An antibody Fv against a Chromobacterium carrier domain

The surface covered by this antibody consisted of short helices and their connecting loops, with exposed tyrosines, methionines and leucines among polar and charged side chains. It belonged to a carrier domain-containing protein from Chromobacterium.

Target sequence: MTNEKTISTTPPQAGGAPQAKAANPRQWLHGRLRQLLAEDGELNPTENLMYYGLDSLRLMTLAAELNARGIPVRTEELSRSPTLADWEALLDARQADA

Starting design: VH: QVQLQQPGTDLVKPGASVKLSCKASGYTFKKMVIHWVKQRPGQGLEWIGNIFLGTGNTNQNEKFKNKATLTVDKSSSTAYMHLSSLTSEDSAVYYCAIPGFPPEYWGQGTTLTVSS VL: DIVMTQSQKFMSTSVGDRVSVTCKASQNVNGFLAWYQQKPGQSPKALIYSASYRASGVPDRFTGSGSGTDFTLTISDVQSEDLTEYFCEQALSYPYTFGGGTKLEIK

A model of the two together, with the target as the first chain:
């Protein structure tokens, strides 16, 4: 399923699974991307996530979820260089202010 | 480096069908998404749809749902677009492309001519 | 479908000038707007993505701006190779849609 999978419009929630808590932002991001992209393997940190089918709606969903978890990001910041490595650096920078 | 290889031309008769190919190289076959775009001579671009090479899943412009069928051959890393019931309105350049932020790679396009 | 409108099909300019190509969307595209250049006989080439970010290898004279529904591609110091056709595209939602194109011509 490419970009037509149902995109969650709410923060990650455990519908009978362990509540998403205290996982560090990087671990949460890895898991969330695997769900959004239907990818069950390790993500290559320097590959363009659009090649895996990341689209505008999934990217907007991810930005909203990061904000809800207290990590302020804008959609255009994610779209500028859509790789796992660059997103992790962005997350680290936004957490350093805490 | 990513490359998308398309045949340069194809000539077909009205009412026939054709299967256009787009061979991807330069990264893992199972991870690509390929978009298809139509451009009639002297006219704008129309997005036909895309296909996930790893799963075969597609998203398609409703305008083309009865005209175009997108498939994949995983063994050859090749996306296909089958166009049916061809008319002169189907004469166009057909591009395949990889989506991106930053921008995607485009094939050179296949010029399809529907003529008797 | 989101309709993308480029109201000027042709624009005349001179080498060295500053020219602006406009694109209007029928609804907010949330910044998911790209600009493409297409030379005769060639595939489209991406210039700008996410409304304002320049694609790799694209000269600094190309600048994207705008938000919501109104977008502009500005070419400063126009070069002879820039006298060709430009398309906008929204990539917010399927089906993705393109503007009708604007051809820049020598004045």

All structures, and all verdicts on whether a change helped binding, came from computation rather than experiment. Numbering runs sequentially along each chain; antibody residues are marked VH or VL, and unmarked residues belong to the target. Each step began from the running best and was compared with it.

The first step, VH p.Tyr27Arg, replaced a CDR-H1 tyrosine that had no consistent target contact. Predicted binding was essentially unchanged, and the starting design stayed. The arginine only grazed Glu47, apparently too loosely for the opposite charges to matter.

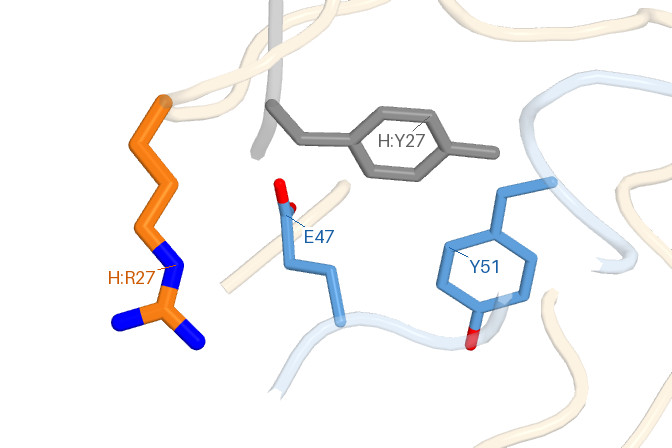
VH p.Tyr27Arg near Glu47 and Tyr51, with the old side chain gray, the new one orange and target residues blue. These views use one predicted model apiece and draw its polar contacts as dashes; the text counts only contacts that most of the models share.

VL p.Ala91Gln altered a CDR-L3 residue whose backbone hydrogen-bonded to Ser56. Predicted binding improved, making this the running best. Glutamine kept that bond, and VH Phe101 reached Leu59. The larger side chain may have settled the neighboring loops, but its own contacts did not explain the gain.

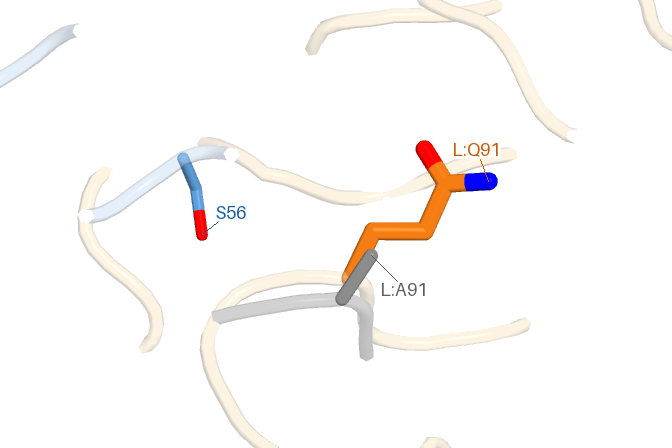
VL p.Ala91Gln beside Ser56.

In CDR-H3, VH p.Gly100Asp added a charge where glycine made no lasting contact. With predicted binding about the same, the change was dropped. Aspartate found no partner either; the pose shifted and VH Phe101 left Leu59, suggesting that this contact counted for little.

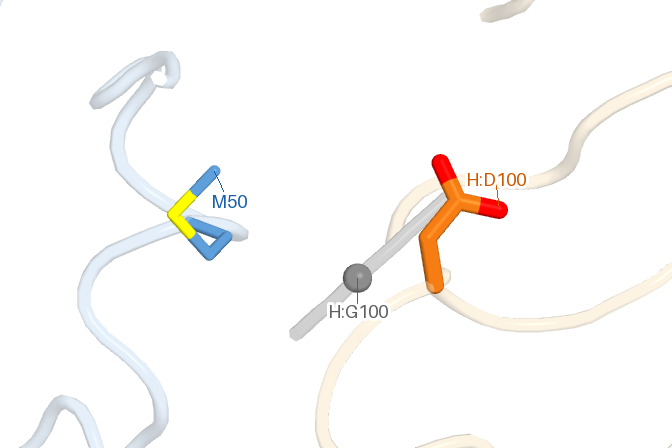
VH p.Gly100Asp near Met50.

VL p.Phe32Tyr added a hydroxyl to the CDR-L1 ring lying against Ser56, Met60 and Thr75. Predicted binding was greatly reduced, and phenylalanine stayed. Tyrosine kept those contacts and hydrogen-bonded to Ser79, but VL Ser50 lost its own bond to Ser79 and VL Tyr49 let go of Arg80. The site seemed to fit phenylalanine too closely to take a hydroxyl without disturbing its neighbors.

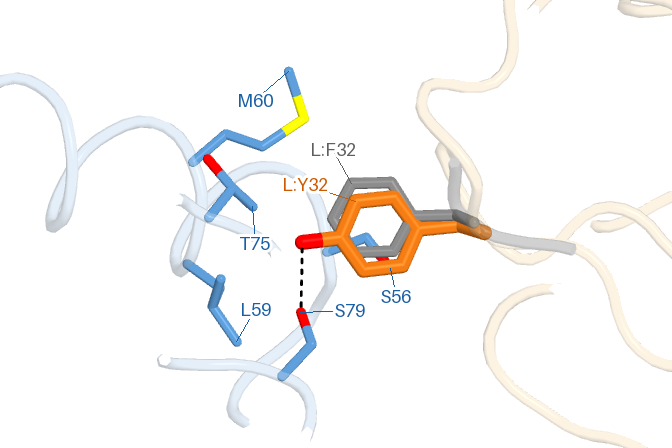
VL p.Phe32Tyr among Ser56, Leu59, Met60, Thr75 and Ser79.

Next, VL p.Ser50Tyr replaced the CDR-L2 serine that hydrogen-bonded to Ser79. This improved predicted binding and was carried forward. The ring lay across Thr75, Glu76 and Ser79, and covering that helix probably outweighed losing both the bond and the contact of VL Asn30 with Met60.

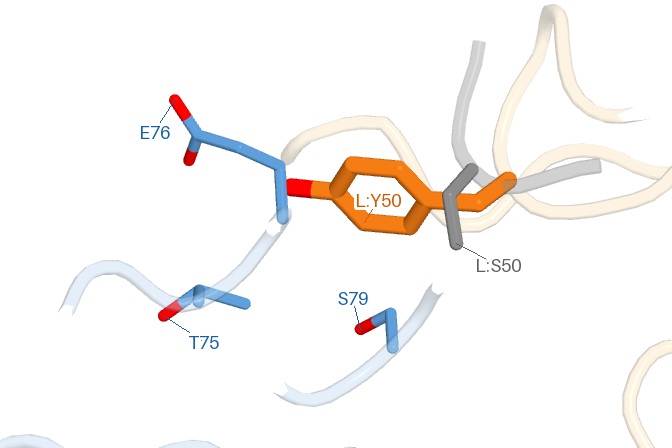
VL p.Ser50Tyr against Thr75, Glu76 and Ser79.

The following step combined VH p.Val33Ile + VH p.Pro99His + VL p.Phe32Val. VH Val33 in CDR-H1 had bonded backbone to backbone with Tyr51, VH Pro99 in CDR-H3 had brushed Met50 and Tyr51, and VL Phe32 had met Ser56, Met60 and Thr75. Predicted binding was sharply reduced, and the set was discarded. The complex could not be modelled reliably; losing the ring was a plausible cause, though not an isolated one.

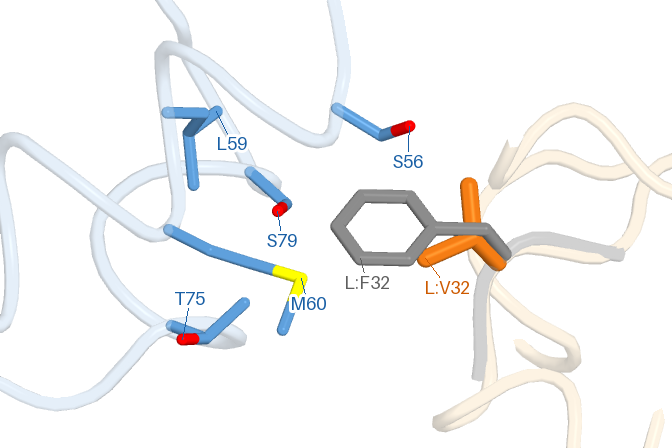
VL p.Phe32Val, overlaid on the earlier design's pose, near Ser56, Met60 and Thr75.

VH p.Phe52Arg exchanged the CDR-H2 ring resting on Gly53. Predicted binding hardly moved, so the running best stood. Arginine hydrogen-bonded to the backbones of Leu37 and Tyr52 and formed a salt bridge with Glu39. These gains may only have repaid the lost packing and the cost of removing water from a charge.

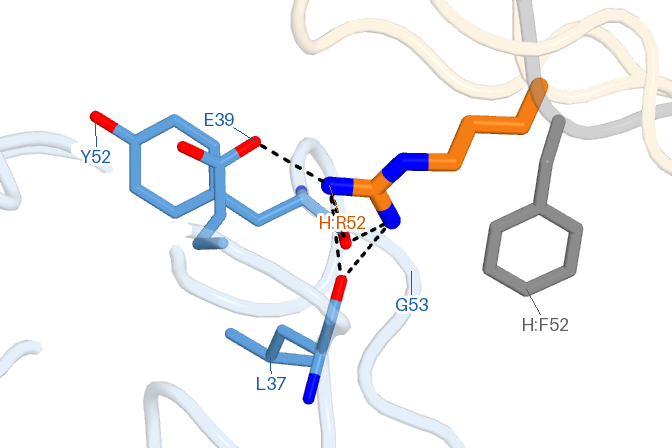
VH p.Phe52Arg with Leu37, Glu39, Tyr52 and Gly53.

VH p.Pro99Leu took up the proline at the edge of Met50 and Tyr51. It left predicted binding essentially unchanged and was set aside. Leucine touched them just as lightly, while CDR-H3 gained backbone bonds to Asn48 and Tyr51 and VH Phe101 traded Ser56 for Pro82, apparently an even exchange.

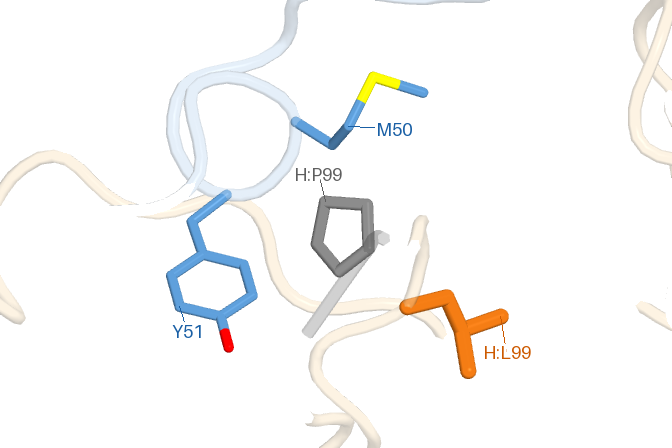
VH p.Pro99Leu beside Met50 and Tyr51.

VH p.Val33His + VH p.Pro99Trp + VH p.Tyr105Ile changed residues around Tyr51: its backbone partner, the lightly touching proline and a CDR-H3 ring packed against it. A large reduction in predicted binding ruled the set out. Histidine met Gly53 but lacked the backbone bond, tryptophan only skimmed Met50, and isoleucine scarcely reached Tyr51. A loosened hold on Tyr51 was the likely cause, with no single change identifiable.

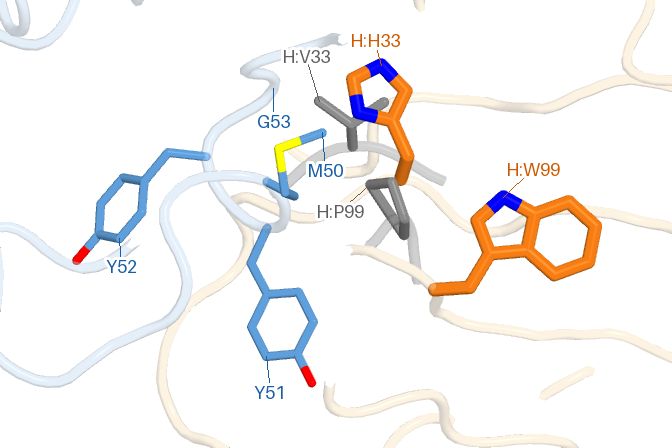
VH p.Val33His + VH p.Pro99Trp near Met50, Tyr51, Tyr52 and Gly53.

VL p.Phe32Asn put a small amide in place of the ring against Ser56, Met60 and Thr75. Predicted binding was heavily reduced, and the change was rejected. No dependable pose emerged. Taken with the tyrosine and valine variants, this suggested a need for a large, wholly nonpolar side chain.

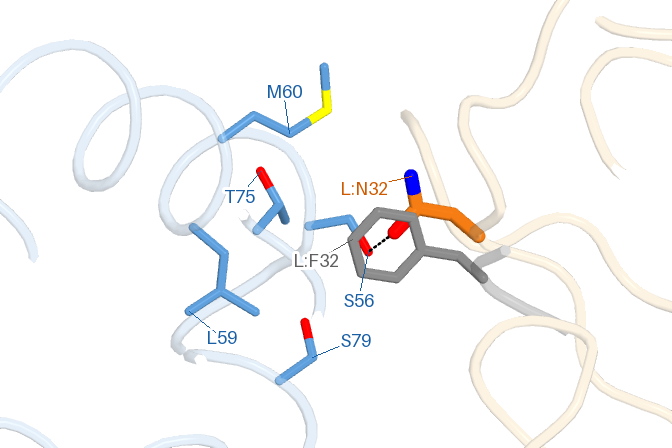
VL p.Phe32Asn among Ser56, Leu59, Met60, Thr75 and Ser79.

Then came VH p.Thr28Trp + VL p.Tyr53Glu + VL p.Tyr96Asn. VH Thr28 in CDR-H1 had grazed Tyr52, VL Tyr53 in CDR-L2 had hydrogen-bonded to Arg80 and the Glu76 backbone, and VL Tyr96 in CDR-L3 had brushed Asp55. Together they greatly reduced predicted binding and were dropped. Tryptophan leaned on Tyr52 and glutamate paired with Arg80, but asparagine made no stable contact, the Glu76 bond disappeared and VL Tyr50 left Thr75. Poorer coverage of that helix may have contributed.

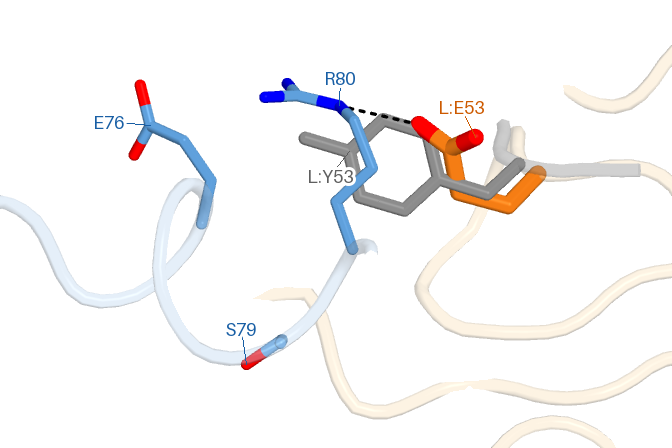
VL p.Tyr53Glu near Glu76, Ser79 and Arg80.

VH p.Phe52Arg + VL p.Tyr50Ser + VL p.Tyr53Phe altered the ring on Gly53, the ring across Thr75, Glu76 and Ser79, and the tyrosine bonded to Glu76 and Arg80. Predicted binding was little changed, and none was kept. Arginine bonded to the Leu37 and Tyr52 backbones, serine regained Ser79, and phenylalanine lay against Glu76 and Arg80. The ring at VL 53 perhaps mattered more than its hydroxyl, although the changes could have offset one another.

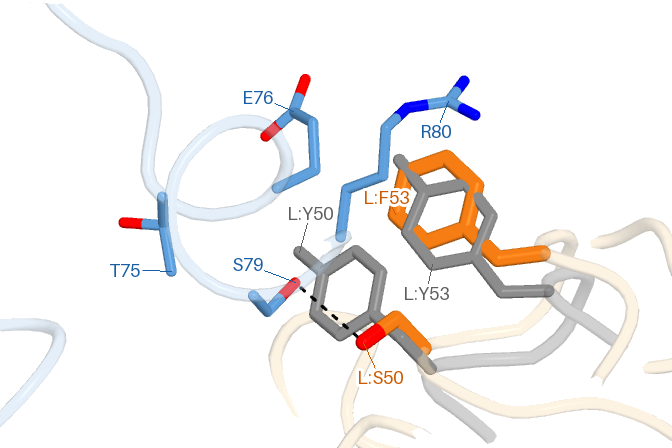
VL p.Tyr53Phe + VL p.Tyr50Ser along Thr75, Glu76, Ser79 and Arg80.

VL p.Tyr96Phe removed the hydroxyl from the residue that just reached Asp55. Predicted binding remained much as before, and tyrosine was retained. Phenylalanine had no regular target contact, so the touch on Asp55 was probably dispensable.

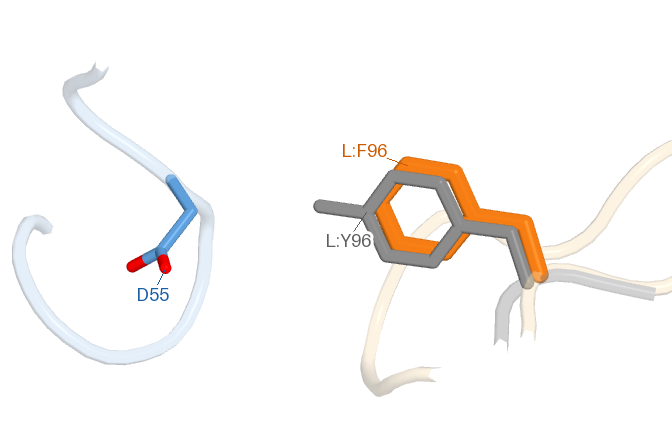
VL p.Tyr96Phe near Asp55.

VH p.Val33Gly + VH p.Phe52Arg + VL p.Tyr96His changed the residues meeting Tyr51, Gly53 and, faintly, Asp55. The combination reduced predicted binding and went no further. Glycine preserved the backbone bond, arginine bonded to the Leu37 and Tyr52 backbones, and histidine stayed clear of the target. Since arginine alone had been neutral, suspicion fell on the more flexible glycine or the histidine, though the contacts did not settle it.

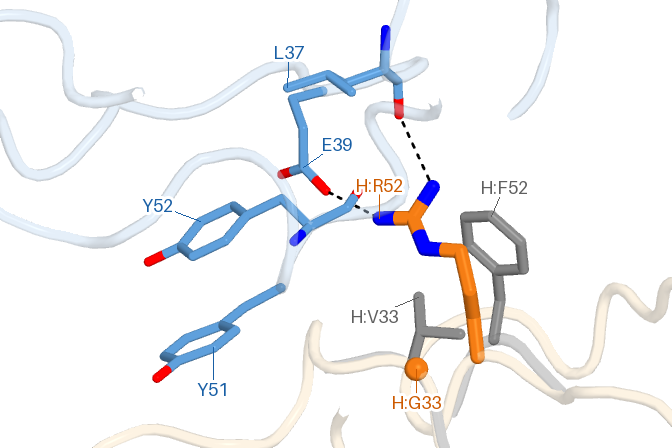
VH p.Phe52Arg + VH p.Val33Gly near Leu37, Glu39, Tyr51 and Tyr52, with the old binder overlaid on the new pose.

VH p.Phe52Arg + VH p.Pro99Leu + VH p.Pro102Ala replaced the ring on Gly53, the proline skirting Met50 and Tyr51, and a CDR-H3 proline then without a persistent contact. Predicted binding improved, and this became the running best. Arginine engaged Glu39 and the Leu37 and Tyr52 backbones, leucine still brushed Met50 and Tyr51, and alanine grazed Asn48 and Tyr51. The VH Pro103 backbone bonded to Tyr51, VL Asn30 regained Met60 and VL Leu92 met Leu57. Removing both prolines may have let the loop seat better, but the alanine was never tried alone, so the credit belonged to the combination.

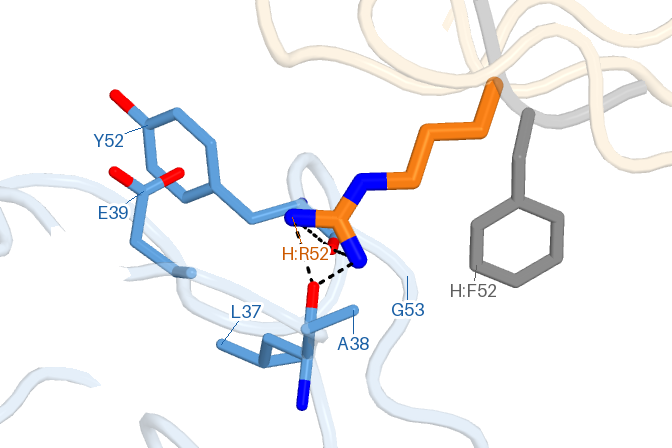
VH p.Phe52Arg with Leu37, Ala38, Glu39, Tyr52 and Gly53.

In VH p.Pro103Phe + VL p.Gly31Ser + VL p.Gln91Ala, the proline and glutamine had made backbone bonds to Tyr51 and Ser56 respectively, while the CDR-L1 glycine had no firm contact. Predicted binding was much reduced, leaving the running best in place. Alanine kept the Ser56 bond, but neither phenylalanine nor serine held the target, and VL Asn30 lost Met60. Undoing the earlier glutamine gain and losing the proline's bond could both have contributed.

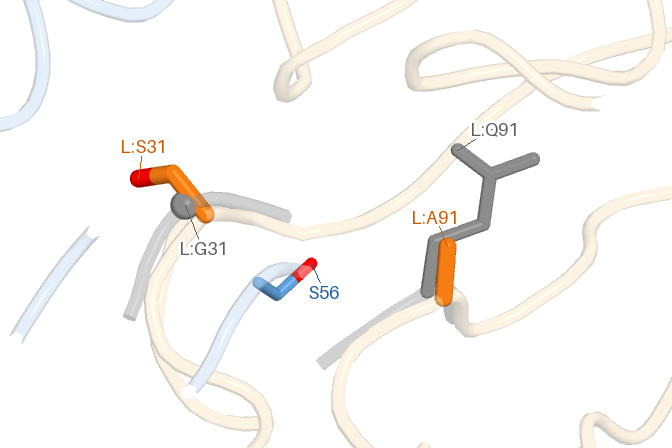
VL p.Gln91Ala + VL p.Gly31Ser near Ser56.

VL p.Leu92Val shortened the CDR-L3 side chain resting against Leu57. Predicted binding was reduced, so leucine stayed. Valine made a backbone bond to Ser56 but no longer packed against Leu57, suggesting that hydrophobic reach was worth more here.

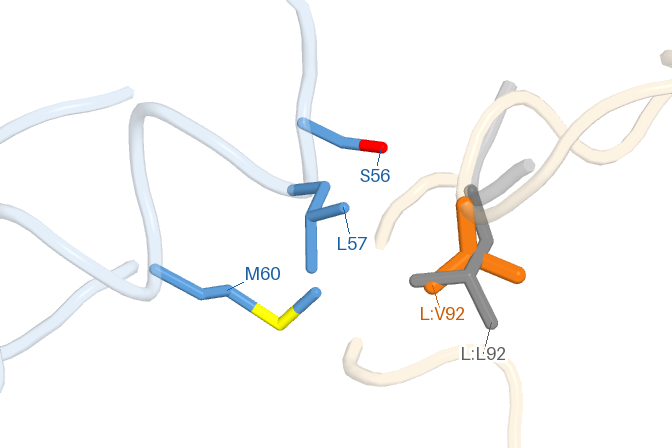
VL p.Leu92Val near Ser56, Leu57 and Met60.

VH p.Phe29Ser replaced a CDR-H1 ring with no sustained target contact. Predicted binding was effectively unchanged, and the change was not adopted. Serine just touched Tyr52 and VH Lys31 met Leu43, both probably peripheral contacts.

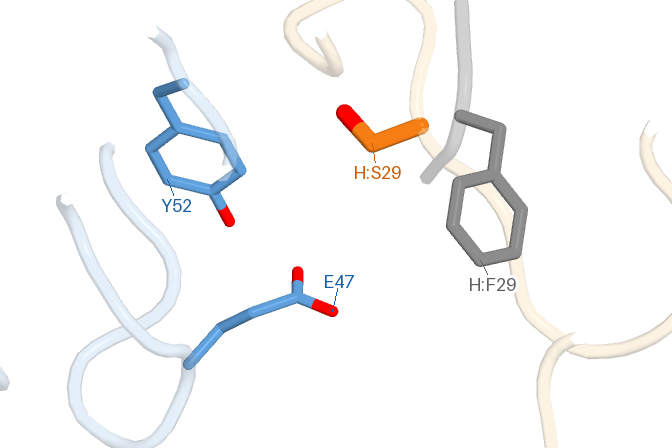
VH p.Phe29Ser near Glu47 and Tyr52.

The best design overall carried VH p.Phe52Arg + VH p.Pro99Leu + VH p.Pro102Ala + VL p.Ser50Tyr + VL p.Ala91Gln. Its predicted binding was greatly improved over the start, and its interface was modelled with confidence.

Final design: VH: QVQLQQPGTDLVKPGASVKLSCKASGYTFKKMVIHWVKQRPGQGLEWIGNIRLGTGNTNQNEKFKNKATLTVDKSSSTAYMHLSSLTSEDSAVYYCAILGFAPEYWGQGTTLTVSS VL: DIVMTQSQKFMSTSVGDRVSVTCKASQNVNGFLAWYQQKPGQSPKALIYYASYRASGVPDRFTGSGSGTDFTLTISDVQSEDLTEYFCEQQLSYPYTFGGGTKLEIK

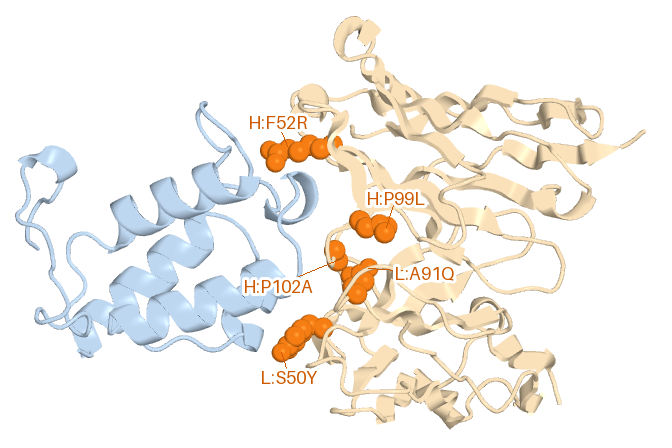
The final complex, with the target pale blue, the binder pale orange and side chains that differ from the start as orange spheres.

Against this target, the predictions favored enclosing Tyr51 with backbone bonds from VH Val33 and VH Pro103 and packing from VH Met32, VH Ile98 and VH Tyr105, with VH Phe101 covering Met50 and Ser79. They favored phenylalanine at VL 32 against Ser56, Met60 and Thr75, aromatic rings at VL 49, 50 and 53 along the helix from Thr75 to Arg80, glutamine at VL 91, and leucine at VL 92 to reach Leu57. Arginine at VH 52, facing Glu39, was favored only together with leucine at VH 99 and alanine at VH 102. The predictions argued against making VL 32 smaller or more polar, shortening VL 92, or replacing several residues around Tyr51 in ways that cost its backbone bonds and packing. An added salt bridge or hydrogen bond was not, by itself, enough to improve predicted binding.